Side-chain swaps in a nanobody against a Defence against restriction A domain protein

A tyrosine on one strand of the target lay amid the modelled binding site, with the nanobody's CDR2 and CDR3 loops gathered around it. The target was a Defence against restriction A C-terminal domain-containing protein from Eubacteriales, and its sequence here may represent a single domain.

Target sequence: MEKNAGYVIRESVLFDNKRGFAIAEHGNPKVPAPFVTWQFAEENGRRDYYWGHYHADEASAQKDFKDRAADYKRMYKVQEVKPRTIAQQMKEAAKLAEADRGRAAPKKTTPDRGDR

Starting nanobody (VHH): AVQLQASGGGFVQPGGSLRLSCAASGFSVSTYVMGWFRQAPGKEREFVSAIMWNGGNTYYADSVKGRFTISRDNSKNTVYLQMNSLRAEDTATYYCAASSKDPPFFAEYYDYWGQGTQVTVSS

Predicted starting complex, target first:
């Protein structure tokens, strides 16, 4: 499973502007907030996570995850990228390889919406 | 140059209160994660409290929850830790720190550290 900062990514939503949201859970229950929601930016198959909202319980994290994703979708008028078939995945890999020849290295981004 | 100046420590009786201040220069406290950590002699530095950027969420270690309050005054570029109902086990050097990263709980993510201020709680 994918991890970030000791938190295991449980679920994510990717939008067609290469931004998204994730909900994650820390393996150590002694951390002050074992659940987090992050915004992320995806480039070249890699995700950079930022603007975490940290939660003590899963229910509040799940609500926050759904609310953040929904608010972002409305504000920026983006669409969710659905899971792809194997054929679609192979087409995307070919497109990304072609496009990547001309792209700058990924940069850390400021969240599109600021702090919340 | 980035500087963090922690102050407000001292001697206090159990049950007493202190307010720590962390004055920042070289950056705006509103754009960083600001945290408080503490270290008692012979112990590892431990997380106390953090306030996220942009008037964001606050977090507390379980051992201080309900007794300590972190706050930020952007006009003074200063972060505060109000410590109430102090106990002997709160005796430590308190450090403020700043990070451009999250999560706020782990010292390894903080880039800038103050000198620390001593808090001693004794009967």
């Amino acid at each position: 499973m994918e991890k970030n900062a000791g938190y295991v990514i449980r679920e994510s939503v990717l939008f067609d502007n290469k931004r998204g949201f994730a909900i994650a859970e820390h393996g150590n229950p002694k951390v002050p907030a074992p659940f987090v929601t992050w915004q992320f930016a995806e480039e070249n198959g890699r995700r950079d996570y930022y603007w975490g909202h940290y939660h003590a319980d899963e229910a509040s994290a799940q609500k926050d995850f759904k609310d953040r994703a929904a608010d972002y979708k409305r504000m920026y008028k983006v669409q969710e990228v659905k899971p792809r078939t194997i054929a679609q995945q192979m087409k995307e890999a070919a497109k990304l390889a072609e496009a990547d020849r001309g792209r700058a290295a990924p940069k850390k981004t400021t969240p599109d919406r600021g702090d919340r | 140059a980035v500087q963090l100046q922690a102050s407000g420590g001292g001697f206090v009786q159990p049950g007493g209160s202190l307010r720590l201040s962390c004055a920042a220069s070289g950056f705006s406290v509103s754009t960083y994660v600001m945290g408080w950590f503490r270290q008692a002699p012979g112990k590892e530095r431990e997380f106390v409290s953090a306030i996220m950027w942009n008037g964001g969420n606050t977090y507390y270690a379980d051992s201080v929850k309900g007794r300590f309050t972190i706050s930020r005054d952007n006009s003074k570029n200063t972060v505060y830790l109000q410590m109430n109902s102090l106990r002997a086990e709160d005796t430590a050097t308190y450090y403020c720190a700043a990070s451009s990263k999250d999560p706020p709980f782990f010292a390894e993510y903080y880039d800038y550290w103050g000198q620390g201020t001593q808090v001693t709680v004794s009967s």

All structures and outcomes came from comparing computer-predicted interfaces, and none was measured. Numbering runs sequentially along each chain and follows no antibody scheme.

That tyrosine, target Tyr54, touched binder Tyr59, Asp102, Pro103, Pro104 and Phe105. Around it, binder Phe47 met target Pro32, binder Trp53 met target Trp51, and CDR3 reached target residues including Ala5, His26 and Val31. The starting nanobody served as the first lead, and each candidate was made from the current lead and compared with it.

The first candidate carried F105T, in CDR3, where binder Phe105 had rested against target Pro32, Ala33 and Tyr54. The swap seemed to leave predicted affinity far lower. No reliable pose emerged, so the new contacts could not be read. Presumably a small, polar threonine could not cover the largely nonpolar patch beneath the ring.

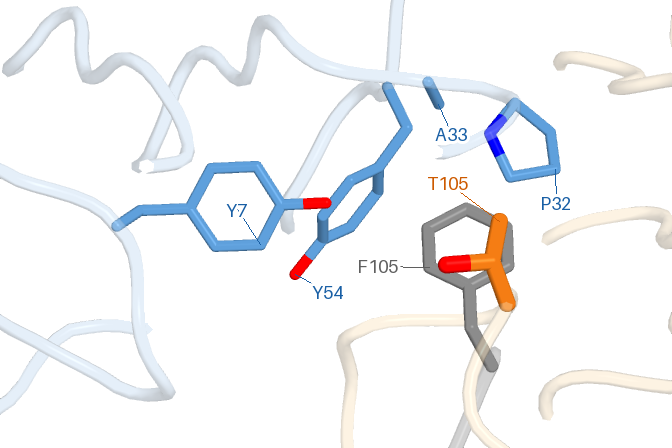
F105T, with the old side chain in gray, the new one in orange, and target Tyr7, Pro32, Ala33 and Tyr54 in blue. Throughout, dashed lines are the polar contacts of just the one model drawn; the text goes by what most predictions agree on, which may be fewer bonds.

In CDR2, N54Y replaced an asparagine that only grazed target Trp51 and Asp115. With this variant, binding was expected to increase, and it became the current lead. The binder's new Tyr54 lay against target Trp51 and Gly52 and hydrogen-bonded to the Gly52 backbone. Its longer, aromatic side chain probably bridged a gap that asparagine had left open. Both chains now had a Tyr54.

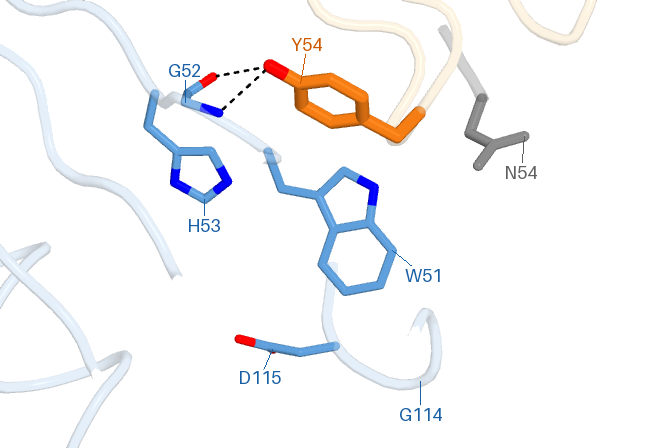
N54Y beside target Trp51, Gly52, His53, Gly114 and Asp115.

Y54T put threonine in place of the binder tyrosine that touched target Trp51 and Gly52. Per the model, this probably impaired recognition of the target. Threonine made no lasting contact, which suggested that a hydroxyl was of little use on so short a side chain.

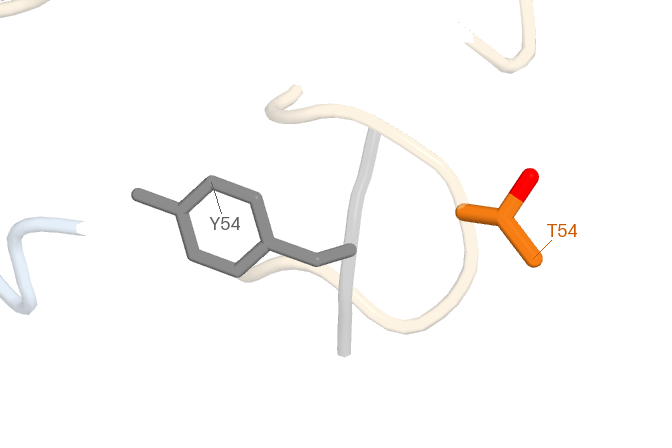
Y54T, with the old binder laid onto the new pose and no target residue near enough to draw.

W53L changed the neighbouring CDR2 residue, a tryptophan that leaned on target Trp51. My read of the prediction was a probable loss in affinity. Leucine only brushed that residue, and binder Tyr54 lost its hydrogen bond to target Gly52. The broad indole ring may have both supplied contact and helped position its neighbour.

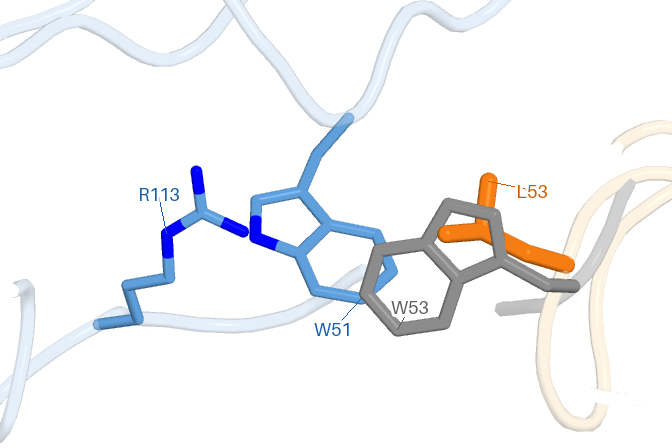
W53L with target Trp51 and Arg113.

Y54Q exchanged binder Tyr54, with its packing on target Trp51 and its bond to target Gly52, for glutamine. Set against the current lead, this variant was a weaker binder in the model. The pose shifted, and glutamine merely skimmed target Arg116. A flexible amide apparently could not stand in for a flat ring bearing a hydroxyl.

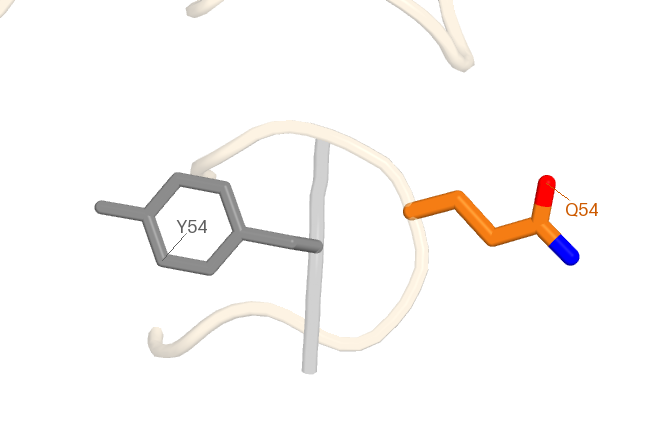
Y54Q, with the old binder overlaid on the new pose and no target residue within drawing range.

P103I altered a CDR3 proline that, in the current lead, sat against target Ala5. The swap was predicted to benefit binding and was carried forward, making N54Y+P103I the current lead. Isoleucine kept the Ala5 contact, while binder Asp102 gained a backbone hydrogen bond to target Tyr54. Proline restricts the backbone, so replacing it may have let the loop settle while preserving a nonpolar contact.

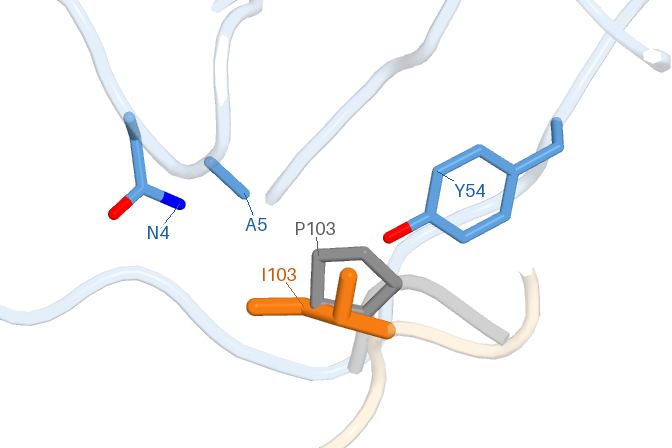
P103I near target Asn4, Ala5 and Tyr54.

D102L replaced the CDR3 aspartate that made that backbone bond, along with a hydrogen bond to the backbone of target Trp51 and a salt bridge to target Arg113. It appeared to leave computed affinity much lower. The model could not place the binder with confidence. Leucine is of broadly similar size but has neither charge nor side-chain oxygens, so the loss of polar interactions was the likely cause.

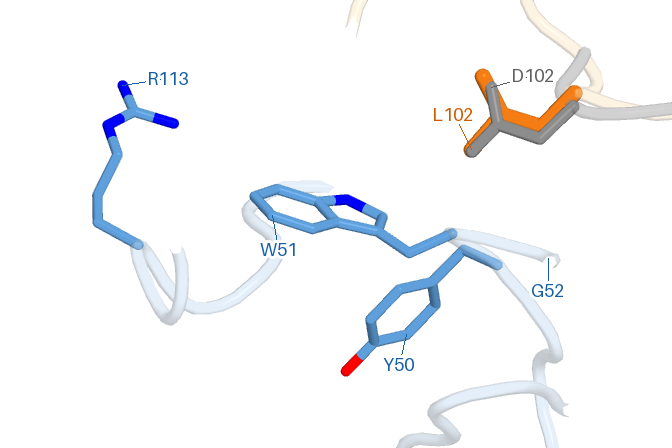
D102L among target Tyr50, Trp51, Gly52 and Arg113.

Further along CDR3, Y109H changed a tyrosine that lay against target Ala5. Once histidine was in place, binding was expected to decrease relative to the current lead. It held no steady contact with the target, perhaps because its smaller, more polar ring fell short of the alanine's methyl group.

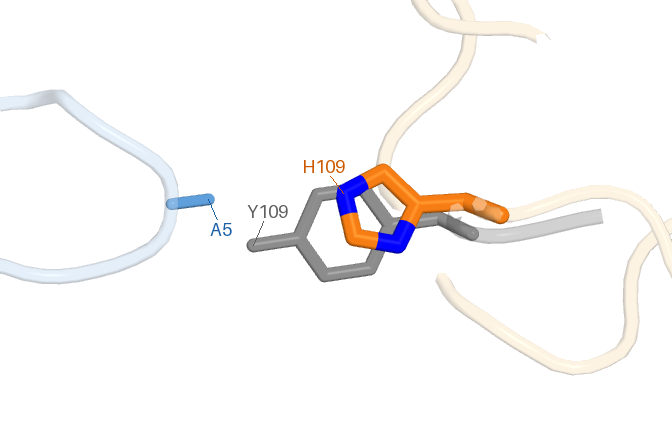
Y109H with target Ala5.

Y109Q offered glutamine in place of the same binder tyrosine on target Ala5. According to the model, recognition probably suffered. Glutamine also found no stable contact, so both swaps pointed to a need for the broad face of tyrosine there.

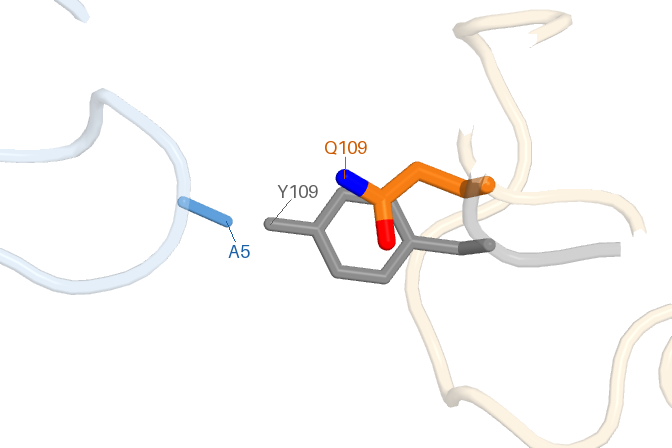
Y109Q with target Ala5.

Back in CDR2, G55D added a side chain where glycine had scarcely touched target Arg116. I read the prediction as a probable gain in affinity, and N54Y+G55D+P103I became the current lead. Aspartate only grazed target Gly52 and His53, so its direct contacts did not explain the gain. An effect on loop shape or a longer-range charge attraction was possible.

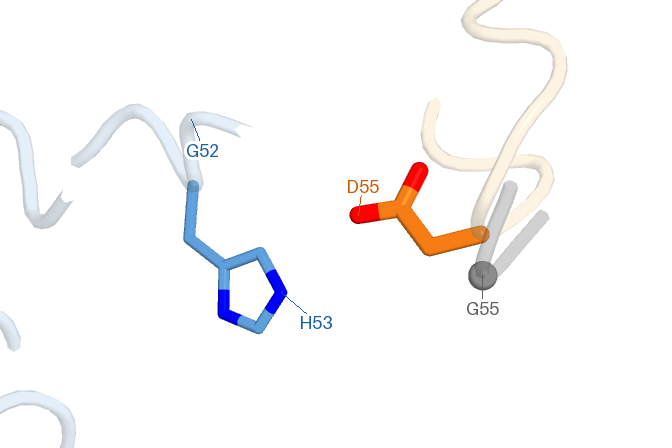
G55D beside target Gly52 and His53.

Y54L put leucine where binder Tyr54 still pressed on target Trp51 and Gly52 and bonded to the latter's backbone. Compared with the current lead, the variant was a far weaker binder in the prediction. Leucine still touched Trp51 but lost Gly52. Binder Trp53 came away from target Trp51 and Arg113, and binder Ser100 lost a backbone hydrogen bond to that arginine, although binder Asp102 gained a bond to the target Gly52 backbone. The tyrosine therefore seemed to support a wider network that hydrophobic contact alone could not maintain.

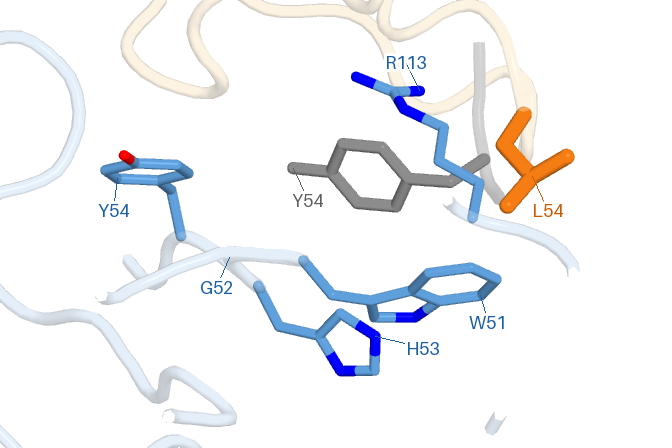
Y54L with target Trp51, Gly52, His53, Tyr54 and Arg113.

I103G removed the CDR3 side chain that rested on target Ala5. The model marked this as likely detrimental to binding. Glycine made a backbone hydrogen bond to target Tyr54, while binder Asp102 lost its own and gained a bond to the target Gly52 backbone. The rearranged bonds apparently did not repay the lost packing, and glycine may also have loosened the loop.

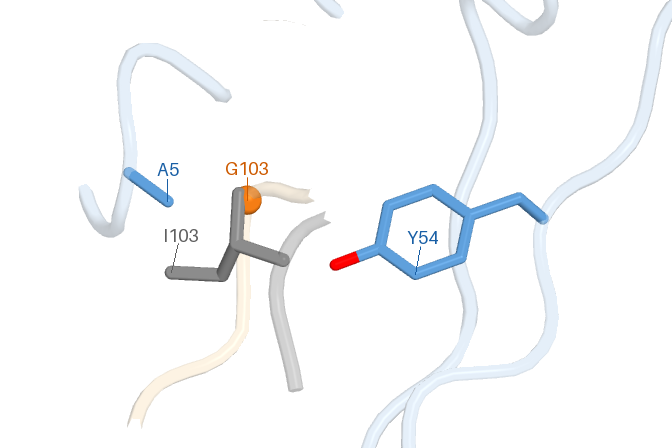
I103G near target Ala5 and Tyr54.

I103L exchanged the same isoleucine on target Ala5 for its isomer. This seemed to leave predicted affinity lower. Leucine still touched Ala5, and binder Asp102 gained contact with target Trp51, so the contacts gave no clear reason. Isoleucine branches closer to the backbone, which may have suited the loop better.

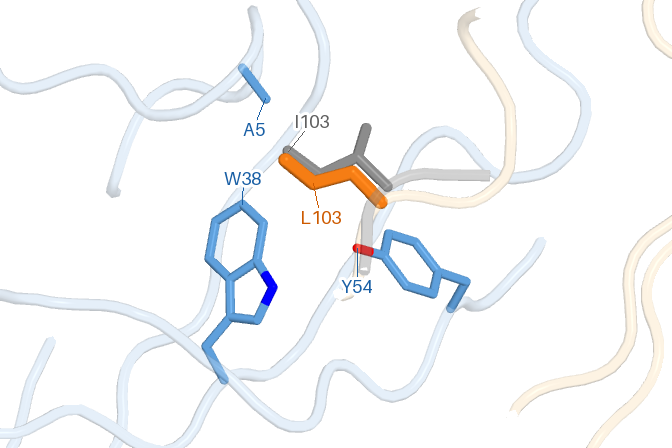
I103L near target Ala5, Trp38 and Tyr54.

I103F placed an aromatic ring where isoleucine had met target Ala5. With this candidate, binding was expected to fall below that of the current lead. Phenylalanine reached target Asn4, Ala5 and Trp38, but target Arg113 lost its interactions with binder Trp53, Ser100 and Asp102, including the salt bridge. Making room for the ring probably cost more across the interface than it gained locally.

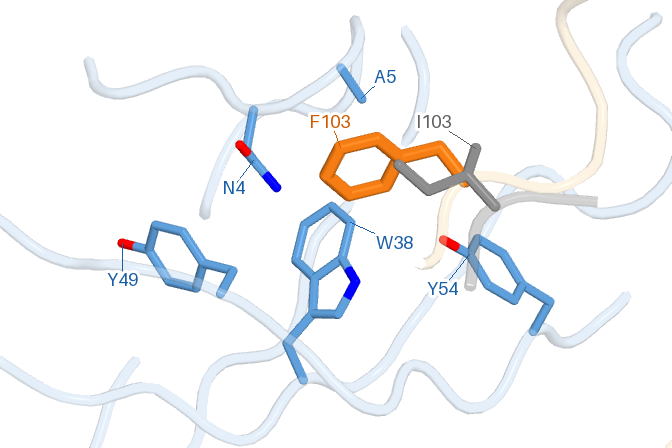
I103F among target Asn4, Ala5, Trp38, Tyr49 and Tyr54.

P104V changed the adjacent CDR3 proline, which lay against target Tyr54. Per the model, it probably impaired recognition severely. Valine kept that contact and binder Phe105 gained one with target Val31, but the pose shifted. This proline may have fixed a loop shape that set the binder's orientation, a role that the proline at binder position 103 had not seemed to share.

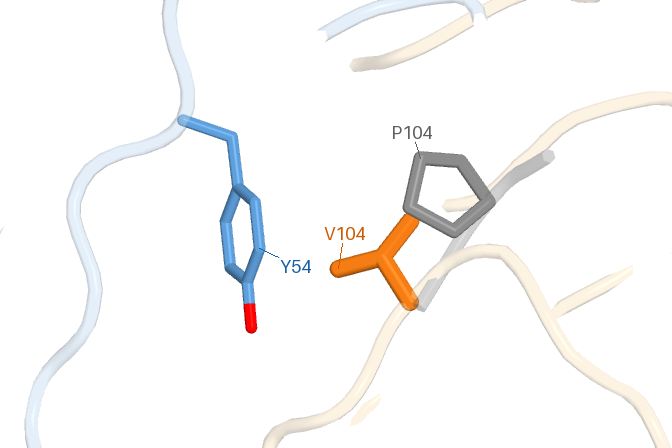
P104V with target Tyr54.

F106T replaced the CDR3 phenylalanine covering target His26 and Val31. My reading was a probable loss in predicted affinity. Threonine kept no consistent contact, although binder Asp102 gained packing against target Trp51. The short side chain presumably left the patch under the ring uncovered.

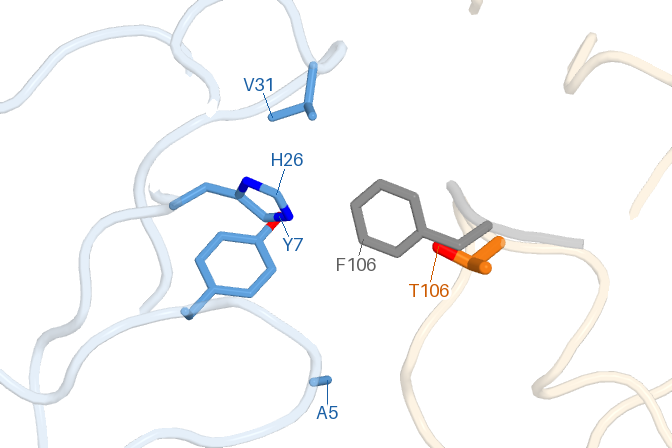
F106T with target Ala5, Tyr7, His26 and Val31.

K101N altered a CDR3 lysine that only brushed target Arg113. Set against the current lead, the variant was modelled as a roughly equivalent binder, and the swap was not kept. Asparagine brushed the arginine just as lightly, suggesting that neither side chain contributed much.

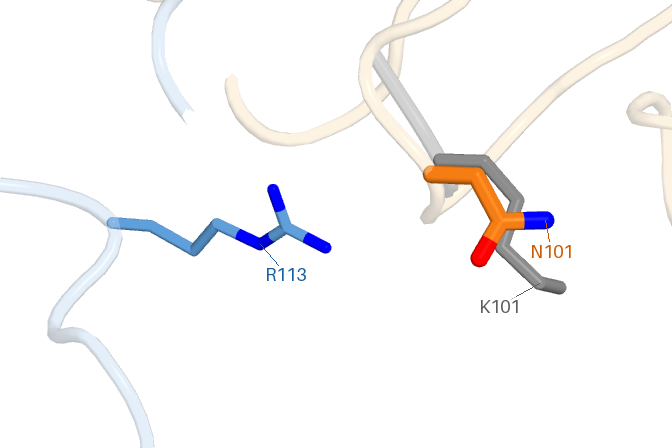
K101N beside target Arg113.

W53E put a negative charge in place of the CDR2 tryptophan, which by then lay against target Trp51, Arg113 and Gly114. The computed effect was likely detrimental to binding. Glutamate formed a salt bridge with target Arg113, and binder Asp102 gained contact with target Trp51 and a bond to the Gly52 backbone. However, the indole's packing was gone, and binder Tyr54 lost both its contact and its bond with target Gly52. As with W53L, the tryptophan appeared to help hold its neighbour in place.

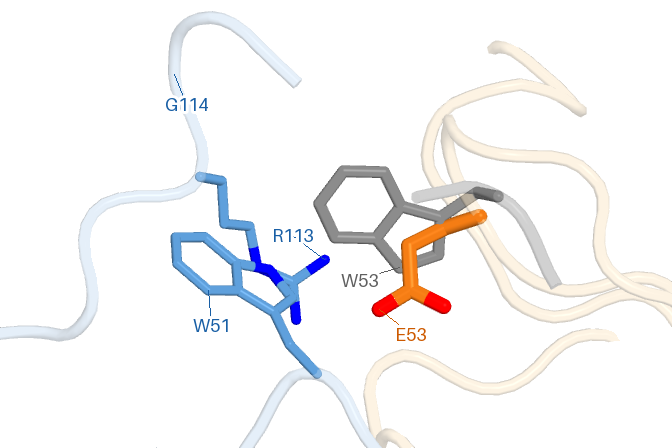
W53E with target Trp51, Arg113 and Gly114.

D55Q replaced the CDR2 aspartate that lightly touched target Gly52 and His53. The swap appeared to leave modelled affinity lower. Glutamine formed a hydrogen bond to target His53, so the contacts did not account for the loss. Since aspartate outranked both glycine and glutamine, its charge or its influence on the loop may have mattered.

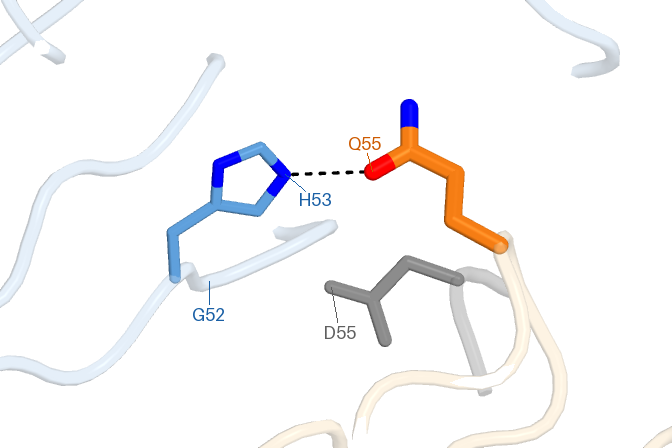
D55Q beside target Gly52 and His53.

The best design overall was N54Y+G55D+P103I. It was predicted to bind far better than the starting nanobody, and its interface was modelled with confidence.

Final sequence: AVQLQASGGGFVQPGGSLRLSCAASGFSVSTYVMGWFRQAPGKEREFVSAIMWYDGNTYYADSVKGRFTISRDNSKNTVYLQMNSLRAEDTATYYCAASSKDIPFFAEYYDYWGQGTQVTVSS

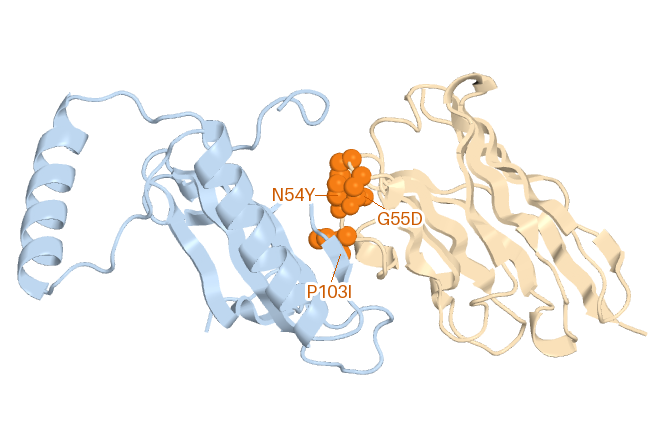
The whole final complex, with the target in pale blue, the binder in pale orange, and the side chains that differ from the start as orange spheres.

Against this target, the predictions favored aromatic packing around a polar anchor. In CDR2 they preferred binder Trp53 against target Trp51, Arg113 and Gly114, binder Tyr54 on target Trp51 and Gly52, and aspartate at position 55, for reasons that remained unclear. In CDR3 the anchor was binder Asp102, linking target Trp51, Tyr54 and Arg113. Beside it they favored isoleucine at 103 on target Ala5, a rigid proline at 104 on target Tyr54, and large rings at 105, 106 and 109, over target Pro32, Val31 and Ala5 respectively. Binder position 101 tolerated asparagine, while binder Phe47, Tyr59 and Ser100 made contacts but were never varied.

The largest predicted penalties came from replacing binder Asp102, Pro104 or Phe105, and from leucine at binder position 54. More generally, the predictions argued against shrinking the aromatic residues, against either removing or enlarging the side chain at 103, and against accepting a new salt bridge or extra packing at the expense of the surrounding contacts.